The binder, an antibody Fv, covers a patch of Euglena gracilis cytochrome c6 made up of a helical stretch near the N-terminus, the loop that follows it, a later loop bearing prolines and a tryptophan, and the C-terminal tail.

Target sequence: GGADVFADNCSTCHVNGGNVISAGKVLSKTAIEEYLDGGYTKEAIEYQVRNGKGPMPAWEGVLSEDEIVAVTDYVYTQAGGAWANVS

Starting binder: VH: QVQLVQSGAEVKKPGSSVKVSCKASGYTFTDYYMNWVRQAPGQGLEYLGIISPSGSVDNYNEKFKGRVTITADKSTSTAYMELSSLRSEDTAVYYCARLDGEAEEPFNFNFVWGQGTMVTVSS VL: DVVMTQSPLSLPVTLGQPASISCRSSQSLVIAGGYNFLYWFQQRPGQSPRRLIYQASNRSSGVPDRFSGSGSGTDFTLKISRVEAEDVGVYYCMQLKKAPFTFGQGTKLEIK

A model of the two together, with the target as the first chain:
Amino acid sequence: GGADVFADNCSTCHVNGGNVISAGKVLSKTAIEEYLDGGYTKEAIEYQVRNGKGPMPAWEGVLSEDEIVAVTDYVYTQAGGAWANVS
Amino acid sequence: QVQLVQSGAEVKKPGSSVKVSCKASGYTFTDYYMNWVRQAPGQGLEYLGIISPSGSVDNYNEKFKGRVTITADKSTSTAYMELSSLRSEDTAVYYCARLDGEAEEPFNFNFVWGQGTMVTVSS
Amino acid sequence: DVVMTQSPLSLPVTLGQPASISCRSSQSLVIAGGYNFLYWFQQRPGQSPRRLIYQASNRSSGVPDRFSGSGSGTDFTLKISRVEAEDVGVYYCMQLKKAPFTFGQGTKLEIK
């Protein structure tokens, strides 16, 4: 599922919903709303996963369609929940 | 120029605690995560943990979980590592290490190291 | 935690001869896209560690081309084609895939 995809591919840089490369651009709802084009929506998160941004690589064609959808849903849920207070 | 300047050497008794500081300069403190690594005399490198500059994200080596606390104070650009219930095997040089990534090349991770702080635990 | 195992732990080498250091991880260090989160560091006596190789095979700027890294997944190798006197020190592999990050035990390279 999405948690496994995240753990296997994303958690290196996004340790516990953070961002080891761009420390302020974390995966909380507030941060996503501020920094992501399109704000806190599954569509905007999915777009960034597919296309990358700066040091974040594009995952389109590398992860399967099901994996991209699953990790997008996971990030959306965690950003509003467990990672909501990450800064 | 980037600098990580650590607090001075400490001599501690078993059962006590030590808190090592790492003062950063020459860069924007809030842009980078800080790591702590130790090295016992004549021994290998041992990773302790990582802290975000806000202090909100941390992760610890399981061996030290419950005894190590890593914190950051962005107002003073200083990271801290505190190790409690000290034992003789905690005698080591403790390093802070800033984690670097490179924008142009995926996962080109590196570290900028502090000078190290010798902590000696003896009776 | 990911366990990193190096061999040999002690490596005496004659000047001008090749050296090879193996590093094995308890879990795969590759992610989708083929990125291998294995890094090699050199620590000269009395100094802080210096990165030699990133992402298993990429040489850091300023590192001589006699150093090369290879491997994928769980098995990795650092090679020095011709050992020089300044190569004396301890070599560490480090995984940066899964926090907490972890080092191998180190390989002490000495001139015999």
């Amino acid at each position: 599922g999405g948690a496994d995809v995240f753990a296997d591919n994303c958690s290196t840089c996004h340790v516990n919903g953070g961002n080891v490369i761009s420390a302020g651009k974390v995966l909380s709802k507030t941060a996503i709303e501020e920094y992501l084009d399109g704000g806190y929506t599954k569509e905007a998160i999915e777009y960034q996963v597919r296309n990358g941004k700066g040091p974040m690589p594009a995952w389109e064609g590398v992860l399967s369609e099901d994996e991209i959808v699953a990790v997008t849903d996971y990030v959306y849920t965690q950003a509003g929940g467990a990672w909501a207070n990450v800064s | 120029q980037v600098q990580l300047v650590q607090s001075g050497a400490e001599v501690k008794k078993p059962g006590s605690s030590v808190k090592v500081s790492c003062k950063a300069s020459g860069y924007t403190f809030t842009d980078y995560y800080m790591n702590w690594v130790r090295q016992a005399p004549g021994q290998g490198l041992e990773y302790l943990g990582i802290i975000s500059p806000s202090g909100s994200v941390d992760n610890y080596n399981e061996k030290f979980k419950g005894r190590v606390t890593i914190t950051a104070d962005k107002s003073t650009s200083t990271a801290y590592m505190e190790l409690s219930s000290l034992r003789s095997e905690d005698t080591a040089v403790y390093y802070c290490a800033r984690l670097d990534g490179e924008a142009e090349e995926p996962f080109n991770f590196n570290f900028v190291w502090g000078q190290g702080t010798m902590v000696t635990v003896s009776s | 935690d990911v366990v990193m195992t190096q061999s040999p732990l002690s490596l005496p080498v004659t000047l001008g001869q090749p050296a090879s250091i193996s590093c094995r991880s308890s879990q795969s260090l590759v992610i989708a896209g083929g990125y291998n989160f294995l890094y090699w560091f050199q620590q000269r006596p009395g100094q802080s560690p210096r990165r030699l190789i990133y992402q298993a095979s990429n040489r850091s700027s300023g590192v001589p081309d006699r150093f090369s890294g290879s491997g994928s997944g769980t098995d990795f190798t650092l090679k020095i084609s011709r050992v020089e006197a300044e190569d004396v020190g301890v070599y560490y592999c480090m995984q940066l895939k899964k926090a907490p990050f972890t080092f191998g035990q180190g390989t002490k390279l000495e001139i015999k």

Every structure and outcome here is computed, so each verdict comes from a modelled interface and not from an experiment. Binder residues are marked heavy or light, and numbering runs sequentially along each chain, without an antibody scheme. Each variant is compared with the parent sequence, the best design so far.

## Variant 1: heavy Asp58

Heavy Asp58, in CDR-H2, hydrogen-bonds through its backbone to target Asn16. Is heavy p.Asp58Ala predicted to bind more strongly than the parent sequence, or more weakly?

Prediction: Neither; it binds equivalently. The bond persists, as expected for one that needs no side chain. The parent sequence stays.

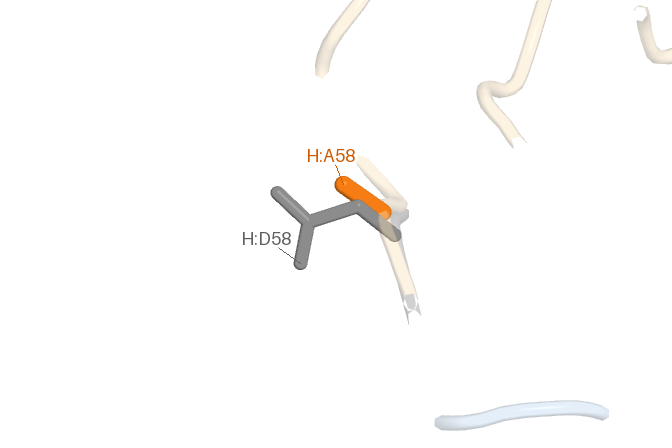
Heavy p.Asp58Ala, with the old side chain gray and the new one orange; target residues, blue in close-ups, are too distant to appear here. Dashes in these pictures mark polar contacts in a single prediction; the text goes by what most predictions agree on, which may be fewer bonds.

## Variant 2: heavy Asp58

Heavy p.Asp58Thr puts a branched, polar residue at the same backbone contact with target Asn16. Which is modelled to bind more tightly, variant or parent?

Prediction: Neither; they look equivalent. The backbone bond again survives, and the mutation is set aside.

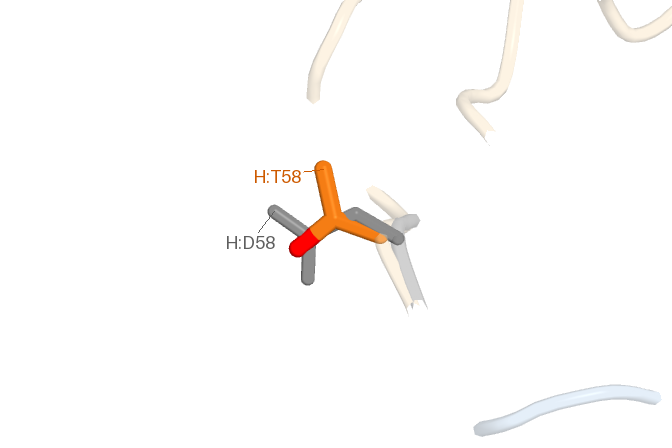
Heavy p.Asp58Thr, with no target residue near enough to draw.

## Variant 3: heavy Ser54

Heavy Ser54, in CDR-H2, hydrogen-bonds to the backbone of target Ser87. Should we expect tighter or looser binding after heavy p.Ser54Asp?

Prediction: Looser, so serine stays. The variant cannot be placed reliably, but a carboxylate would lack serine's hydrogen-bond donor and might be repelled by the target's C-terminus.

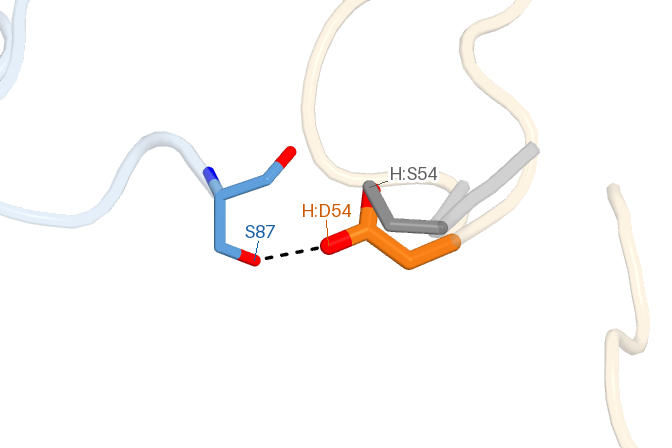
Heavy p.Ser54Asp beside target Ser87.

## Variant 4: heavy Pro53

Heavy Pro53 rests against target Ala23. What is the expected binding outcome of heavy p.Pro53Phe?

Prediction: Probably greatly diminished binding, and proline is retained. No dependable bound structure emerges. The large ring may not fit here, or CDR-H2 may rely on proline for its shape.

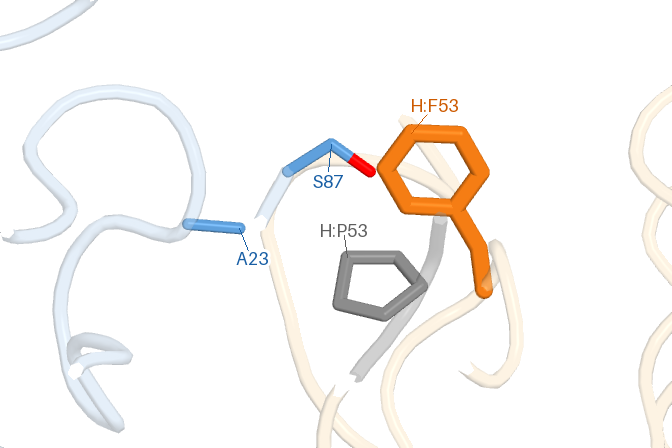
Heavy p.Pro53Phe with target Ala23 and Ser87.

## Variant 5: heavy Tyr33

Heavy Tyr33, in CDR-H1, hydrogen-bonds to the backbone of target Asn19 and lies against Asn19, Val20 and Ala23. What consequence does heavy p.Tyr33Gln have for predicted binding?

Prediction: Binding becomes much weaker, so tyrosine stays. The new contacts are too uncertain to describe, but flexible glutamine probably cannot replace a broad ring that both covers the loop and positions a hydroxyl.

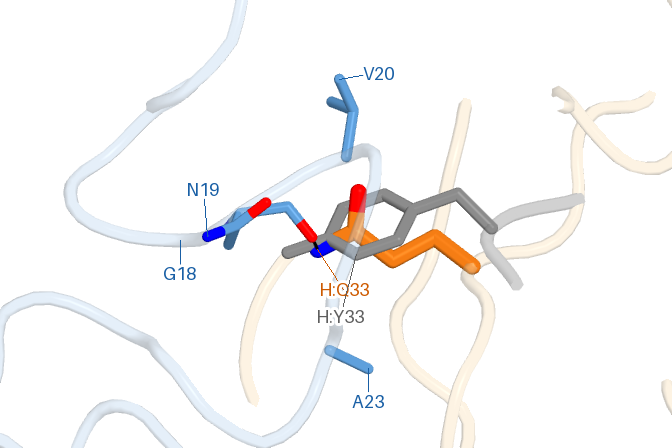
Heavy p.Tyr33Gln with target Gly18, Asn19, Val20 and Ala23.

## Variant 6: heavy Ala103

Heavy Ala103, in CDR-H3, only grazes target Gly54 and Pro55. Does heavy p.Ala103Glu make a stronger or a weaker predicted binder?

Prediction: A stronger binder. Glutamate hydrogen-bonds to target Ser22 and leans on Pro55, suggesting that its length reaches surface alanine could not. This variant becomes the parent sequence.

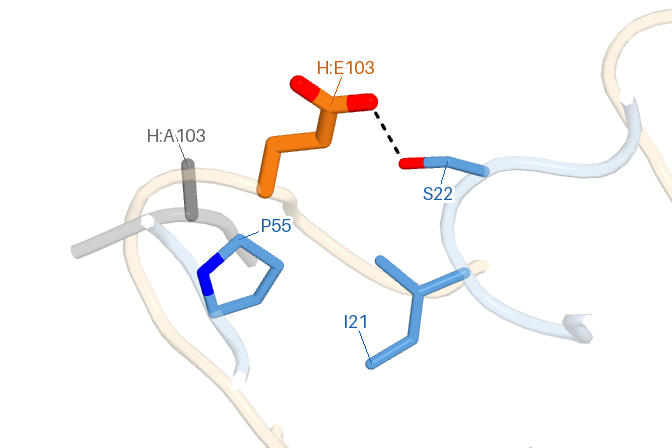
Heavy p.Ala103Glu with target Ile21, Ser22 and Pro55.

## Variant 7: heavy Glu102 and light Gly33

Heavy Glu102 brushes target Pro55, while light Gly33, in CDR-L1, just reaches target Val62. Compare heavy p.Glu102Asp + light p.Gly33Asn with the parent sequence: which is computed to bind more tightly?

Prediction: The variant, and both mutations are carried forward. Heavy Asp102 has no lasting contact, light Asn33 settles against target Trp59, and heavy Val57 picks up target Val86. The added packing may explain the gain, but neither mutation is tested alone.

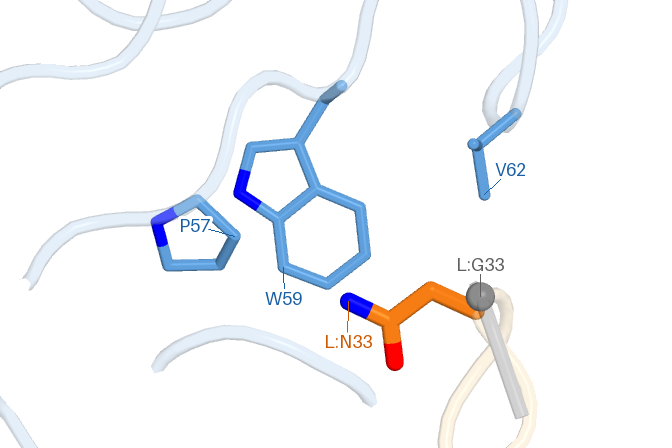
Light p.Gly33Asn with target Pro57, Trp59 and Val62.

## Variant 8: heavy Tyr33 and light Asn33

Heavy Tyr33 holds target Asn19, Val20 and Ala23, and light Asn33 touches target Trp59. Is modelled binding tighter or looser after heavy p.Tyr33Met + light p.Asn33Met?

Prediction: Looser, and the pair is dropped. Heavy Met33 keeps only target Val20, losing the hydrogen bond, while light Met33 spreads over target Pro57, Trp59 and Val62.

Heavy Thr30 and Asp31 gain backbone bonds to target Gly24 and Ala23, and heavy Ser54 presses on target Ser87, but heavy Val57 and Pro106 release target Val15 and Pro55. Losing tyrosine is a plausible cause, given variant 5, although this pair cannot separate the two effects.

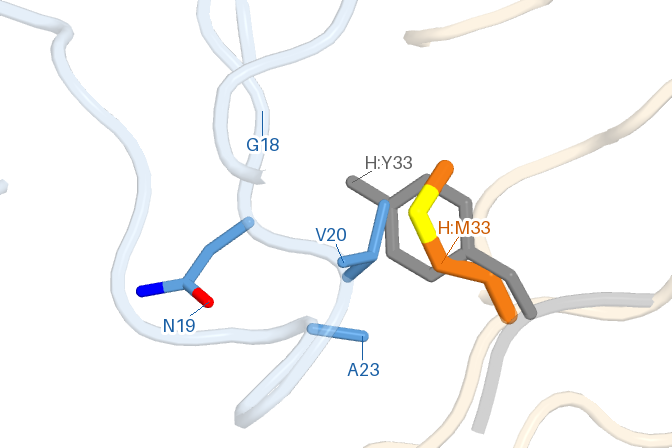
Heavy p.Tyr33Met with target Gly18, Asn19, Val20 and Ala23.

## Variant 9: light Ala32

The backbone of light Ala32 hydrogen-bonds to target Asn9. What binding outcome is expected from light p.Ala32Arg?

Prediction: Probably unchanged binding, so alanine stays. Arginine keeps the bond, touches target Val62 and Leu63, and forms a salt bridge with target Glu67. Heavy Pro106 also meets target Ile21. The cost of ordering and desolvating arginine may cancel these additions.

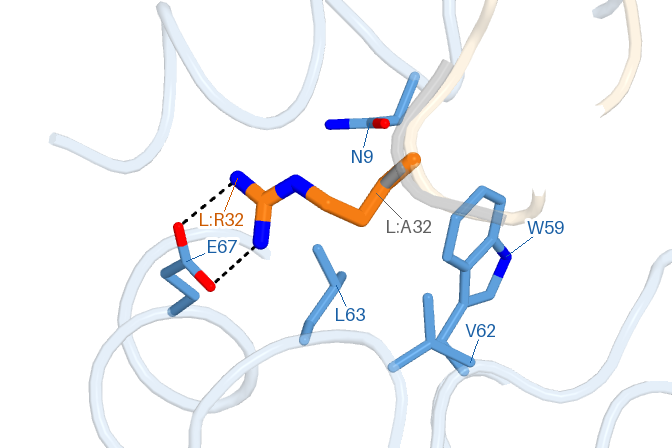
Light p.Ala32Arg with target Asn9, Trp59, Val62, Leu63 and Glu67.

## Variant 10: heavy Asp58

Heavy Asp58 still makes its backbone bond to target Asn16. What does heavy p.Asp58Thr do to predicted binding in the current parent sequence?

Prediction: Binding becomes slightly stronger, and threonine is adopted. The bond is unchanged, so the contacts do not explain this small gain from a mutation that is neutral in variant 2.

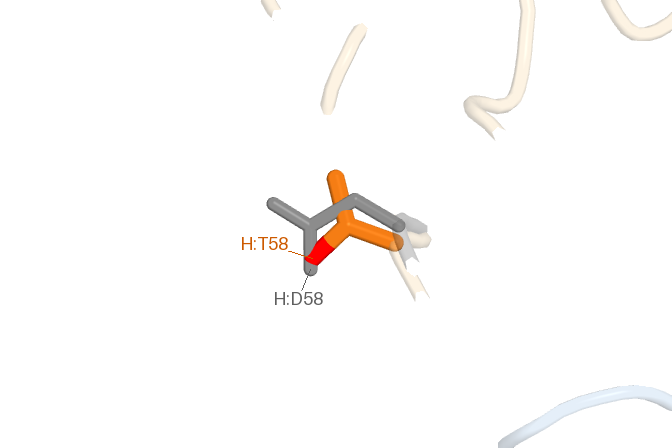
Heavy p.Asp58Thr, with no target residue within drawing range.

## Variant 11: light Phe101

Light Phe101, in CDR-L3, has no consistent contact with the target. Is light p.Phe101Tyr expected to give a stronger binder or a weaker one?

Prediction: A stronger binder, which becomes the parent sequence. Tyrosine skims target Thr12, Val15 and Val20, while heavy Phe109 loses target Thr12. The hydroxyl may fill a small gap, though such faint contacts are thin evidence.

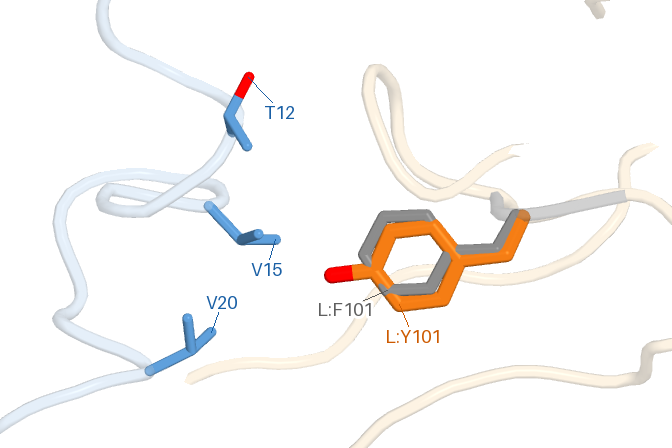
Light p.Phe101Tyr with target Thr12, Val15 and Val20.

## Variant 12: heavy Glu104

Heavy Glu104, in CDR-H3, has no regular partner on the target. Which should bind more tightly in the model, heavy p.Glu104Asp or the parent sequence?

Prediction: Neither; they look equivalent, and glutamate stays. Aspartate keeps the charge and likewise finds no partner, so the target probably sees little difference.

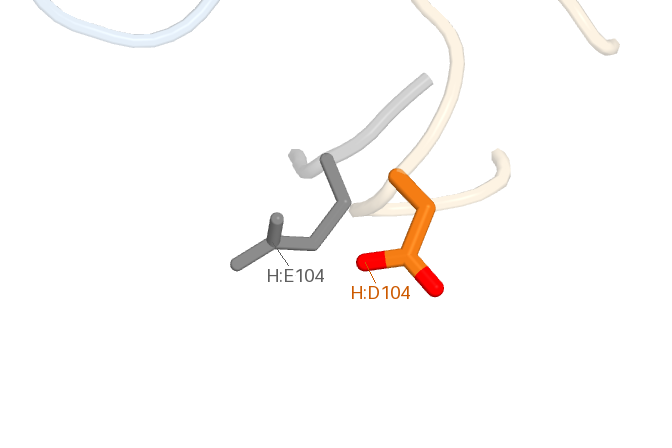
Heavy p.Glu104Asp, with no target residue close enough to show.

## Variant 13: heavy Leu99

Heavy Leu99, in CDR-H3, sits against target Val20. Is computed binding tighter or looser after heavy p.Leu99Ile?

Prediction: Neither, really, so leucine remains. Isoleucine still meets target Val20, heavy Pro106 gains target Ile21, and heavy Phe109 trades target Val20 for Thr12. Either aliphatic side chain seems adequate.

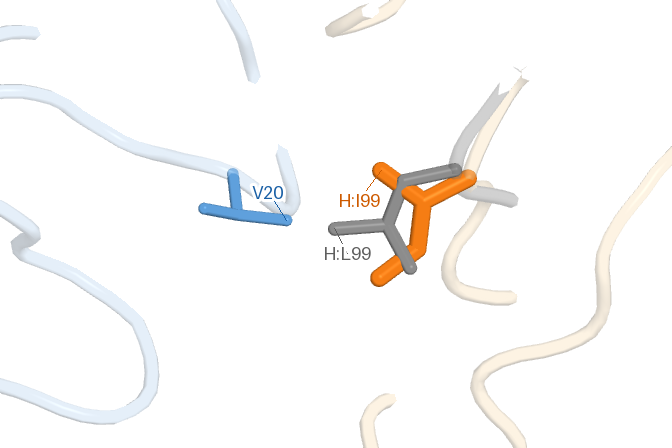
Heavy p.Leu99Ile beside target Val20.

## Variant 14: light Ile31

In the parent sequence, light Ile31 in CDR-L1 lies against target Asn9. What is the expected outcome of light p.Ile31Leu?

Prediction: Probably improved binding, and leucine is kept. It contacts target Trp59 instead. Branching farther from the backbone may let it fit against the indole ring, a better hydrophobic partner than asparagine.

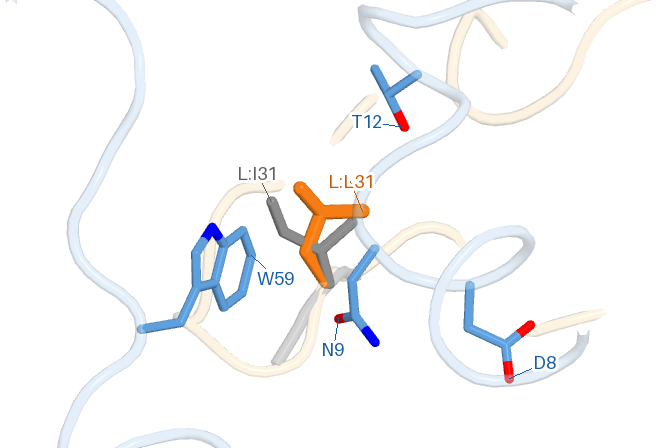
Light p.Ile31Leu with target Asp8, Asn9, Thr12 and Trp59.

## Variant 15: heavy Glu103 and light Asn33

Heavy Glu103 hydrogen-bonds to target Ser22, and light Asn33 rests on target Trp59. How does heavy p.Glu103Met + light p.Asn33Leu affect predicted binding?

Prediction: Binding is essentially unchanged, and the parent sequence stays. Heavy Met103 swaps the bond for contact with target Pro55, and light Leu33 covers target Pro57, Trp59 and Val62. Meanwhile, light Leu31 loses target Trp59, and light Lys98 loses its salt bridge to target Asp8. Gains and losses may balance.

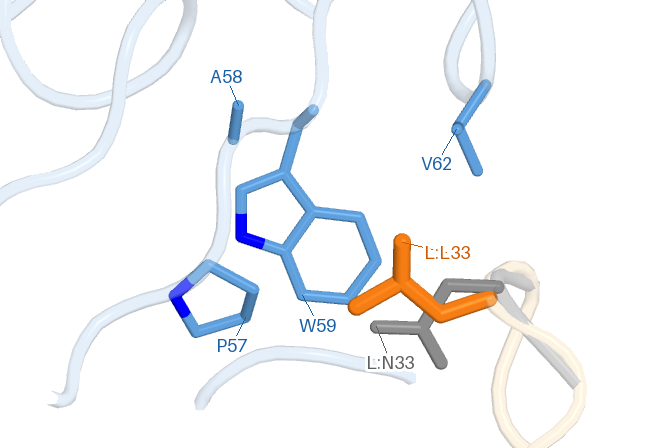
Light p.Asn33Leu with target Pro57, Ala58, Trp59 and Val62.

## The resulting design

Variant 14 is the best overall and is predicted to bind far better than the start. It carries heavy p.Asp58Thr + p.Glu102Asp + p.Ala103Glu and light p.Ile31Leu + p.Gly33Asn + p.Phe101Tyr.

Final binder: VH: QVQLVQSGAEVKKPGSSVKVSCKASGYTFTDYYMNWVRQAPGQGLEYLGIISPSGSVTNYNEKFKGRVTITADKSTSTAYMELSSLRSEDTAVYYCARLDGDEEEPFNFNFVWGQGTMVTVSS VL: DVVMTQSPLSLPVTLGQPASISCRSSQSLVLANGYNFLYWFQQRPGQSPRRLIYQASNRSSGVPDRFSGSGSGTDFTLKISRVEAEDVGVYYCMQLKKAPYTFGQGTKLEIK

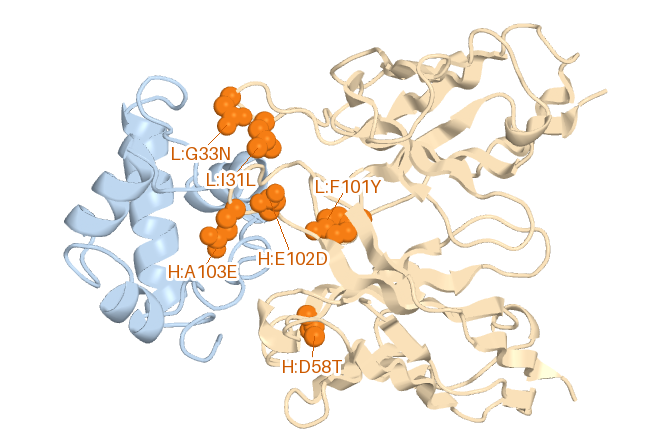
The final complex, with the target pale blue, the binder pale orange and side chains that differ from the start as orange spheres.

## What this target wants

The predictions favor tyrosine at heavy 33 over the target's Asn19 to Ala23 stretch, compact proline at heavy 53, and a small hydrogen-bond donor at heavy 54 facing target Ser87. Heavy 99 accepts leucine or isoleucine against target Val20. Heavy Phe107 and Phe109 supply further hydrophobic contact, though neither is varied.

Around this core, they favor glutamate at heavy 103 reaching target Ser22, tyrosine at light 101, and leucine at light 31 against target Trp59. Light Asn33 also meets that tryptophan, but its benefit is seen only alongside heavy Asp102. Heavy 58 and light 32 bond through their backbones and tolerate the substitutions tried, with at most a slight preference for threonine at heavy 58.

The predictions argue against bulk at heavy 53, negative charge at heavy 54 and removing the ring at heavy 33. Extra contacts from longer CDR-L1 side chains do not guarantee better predicted binding.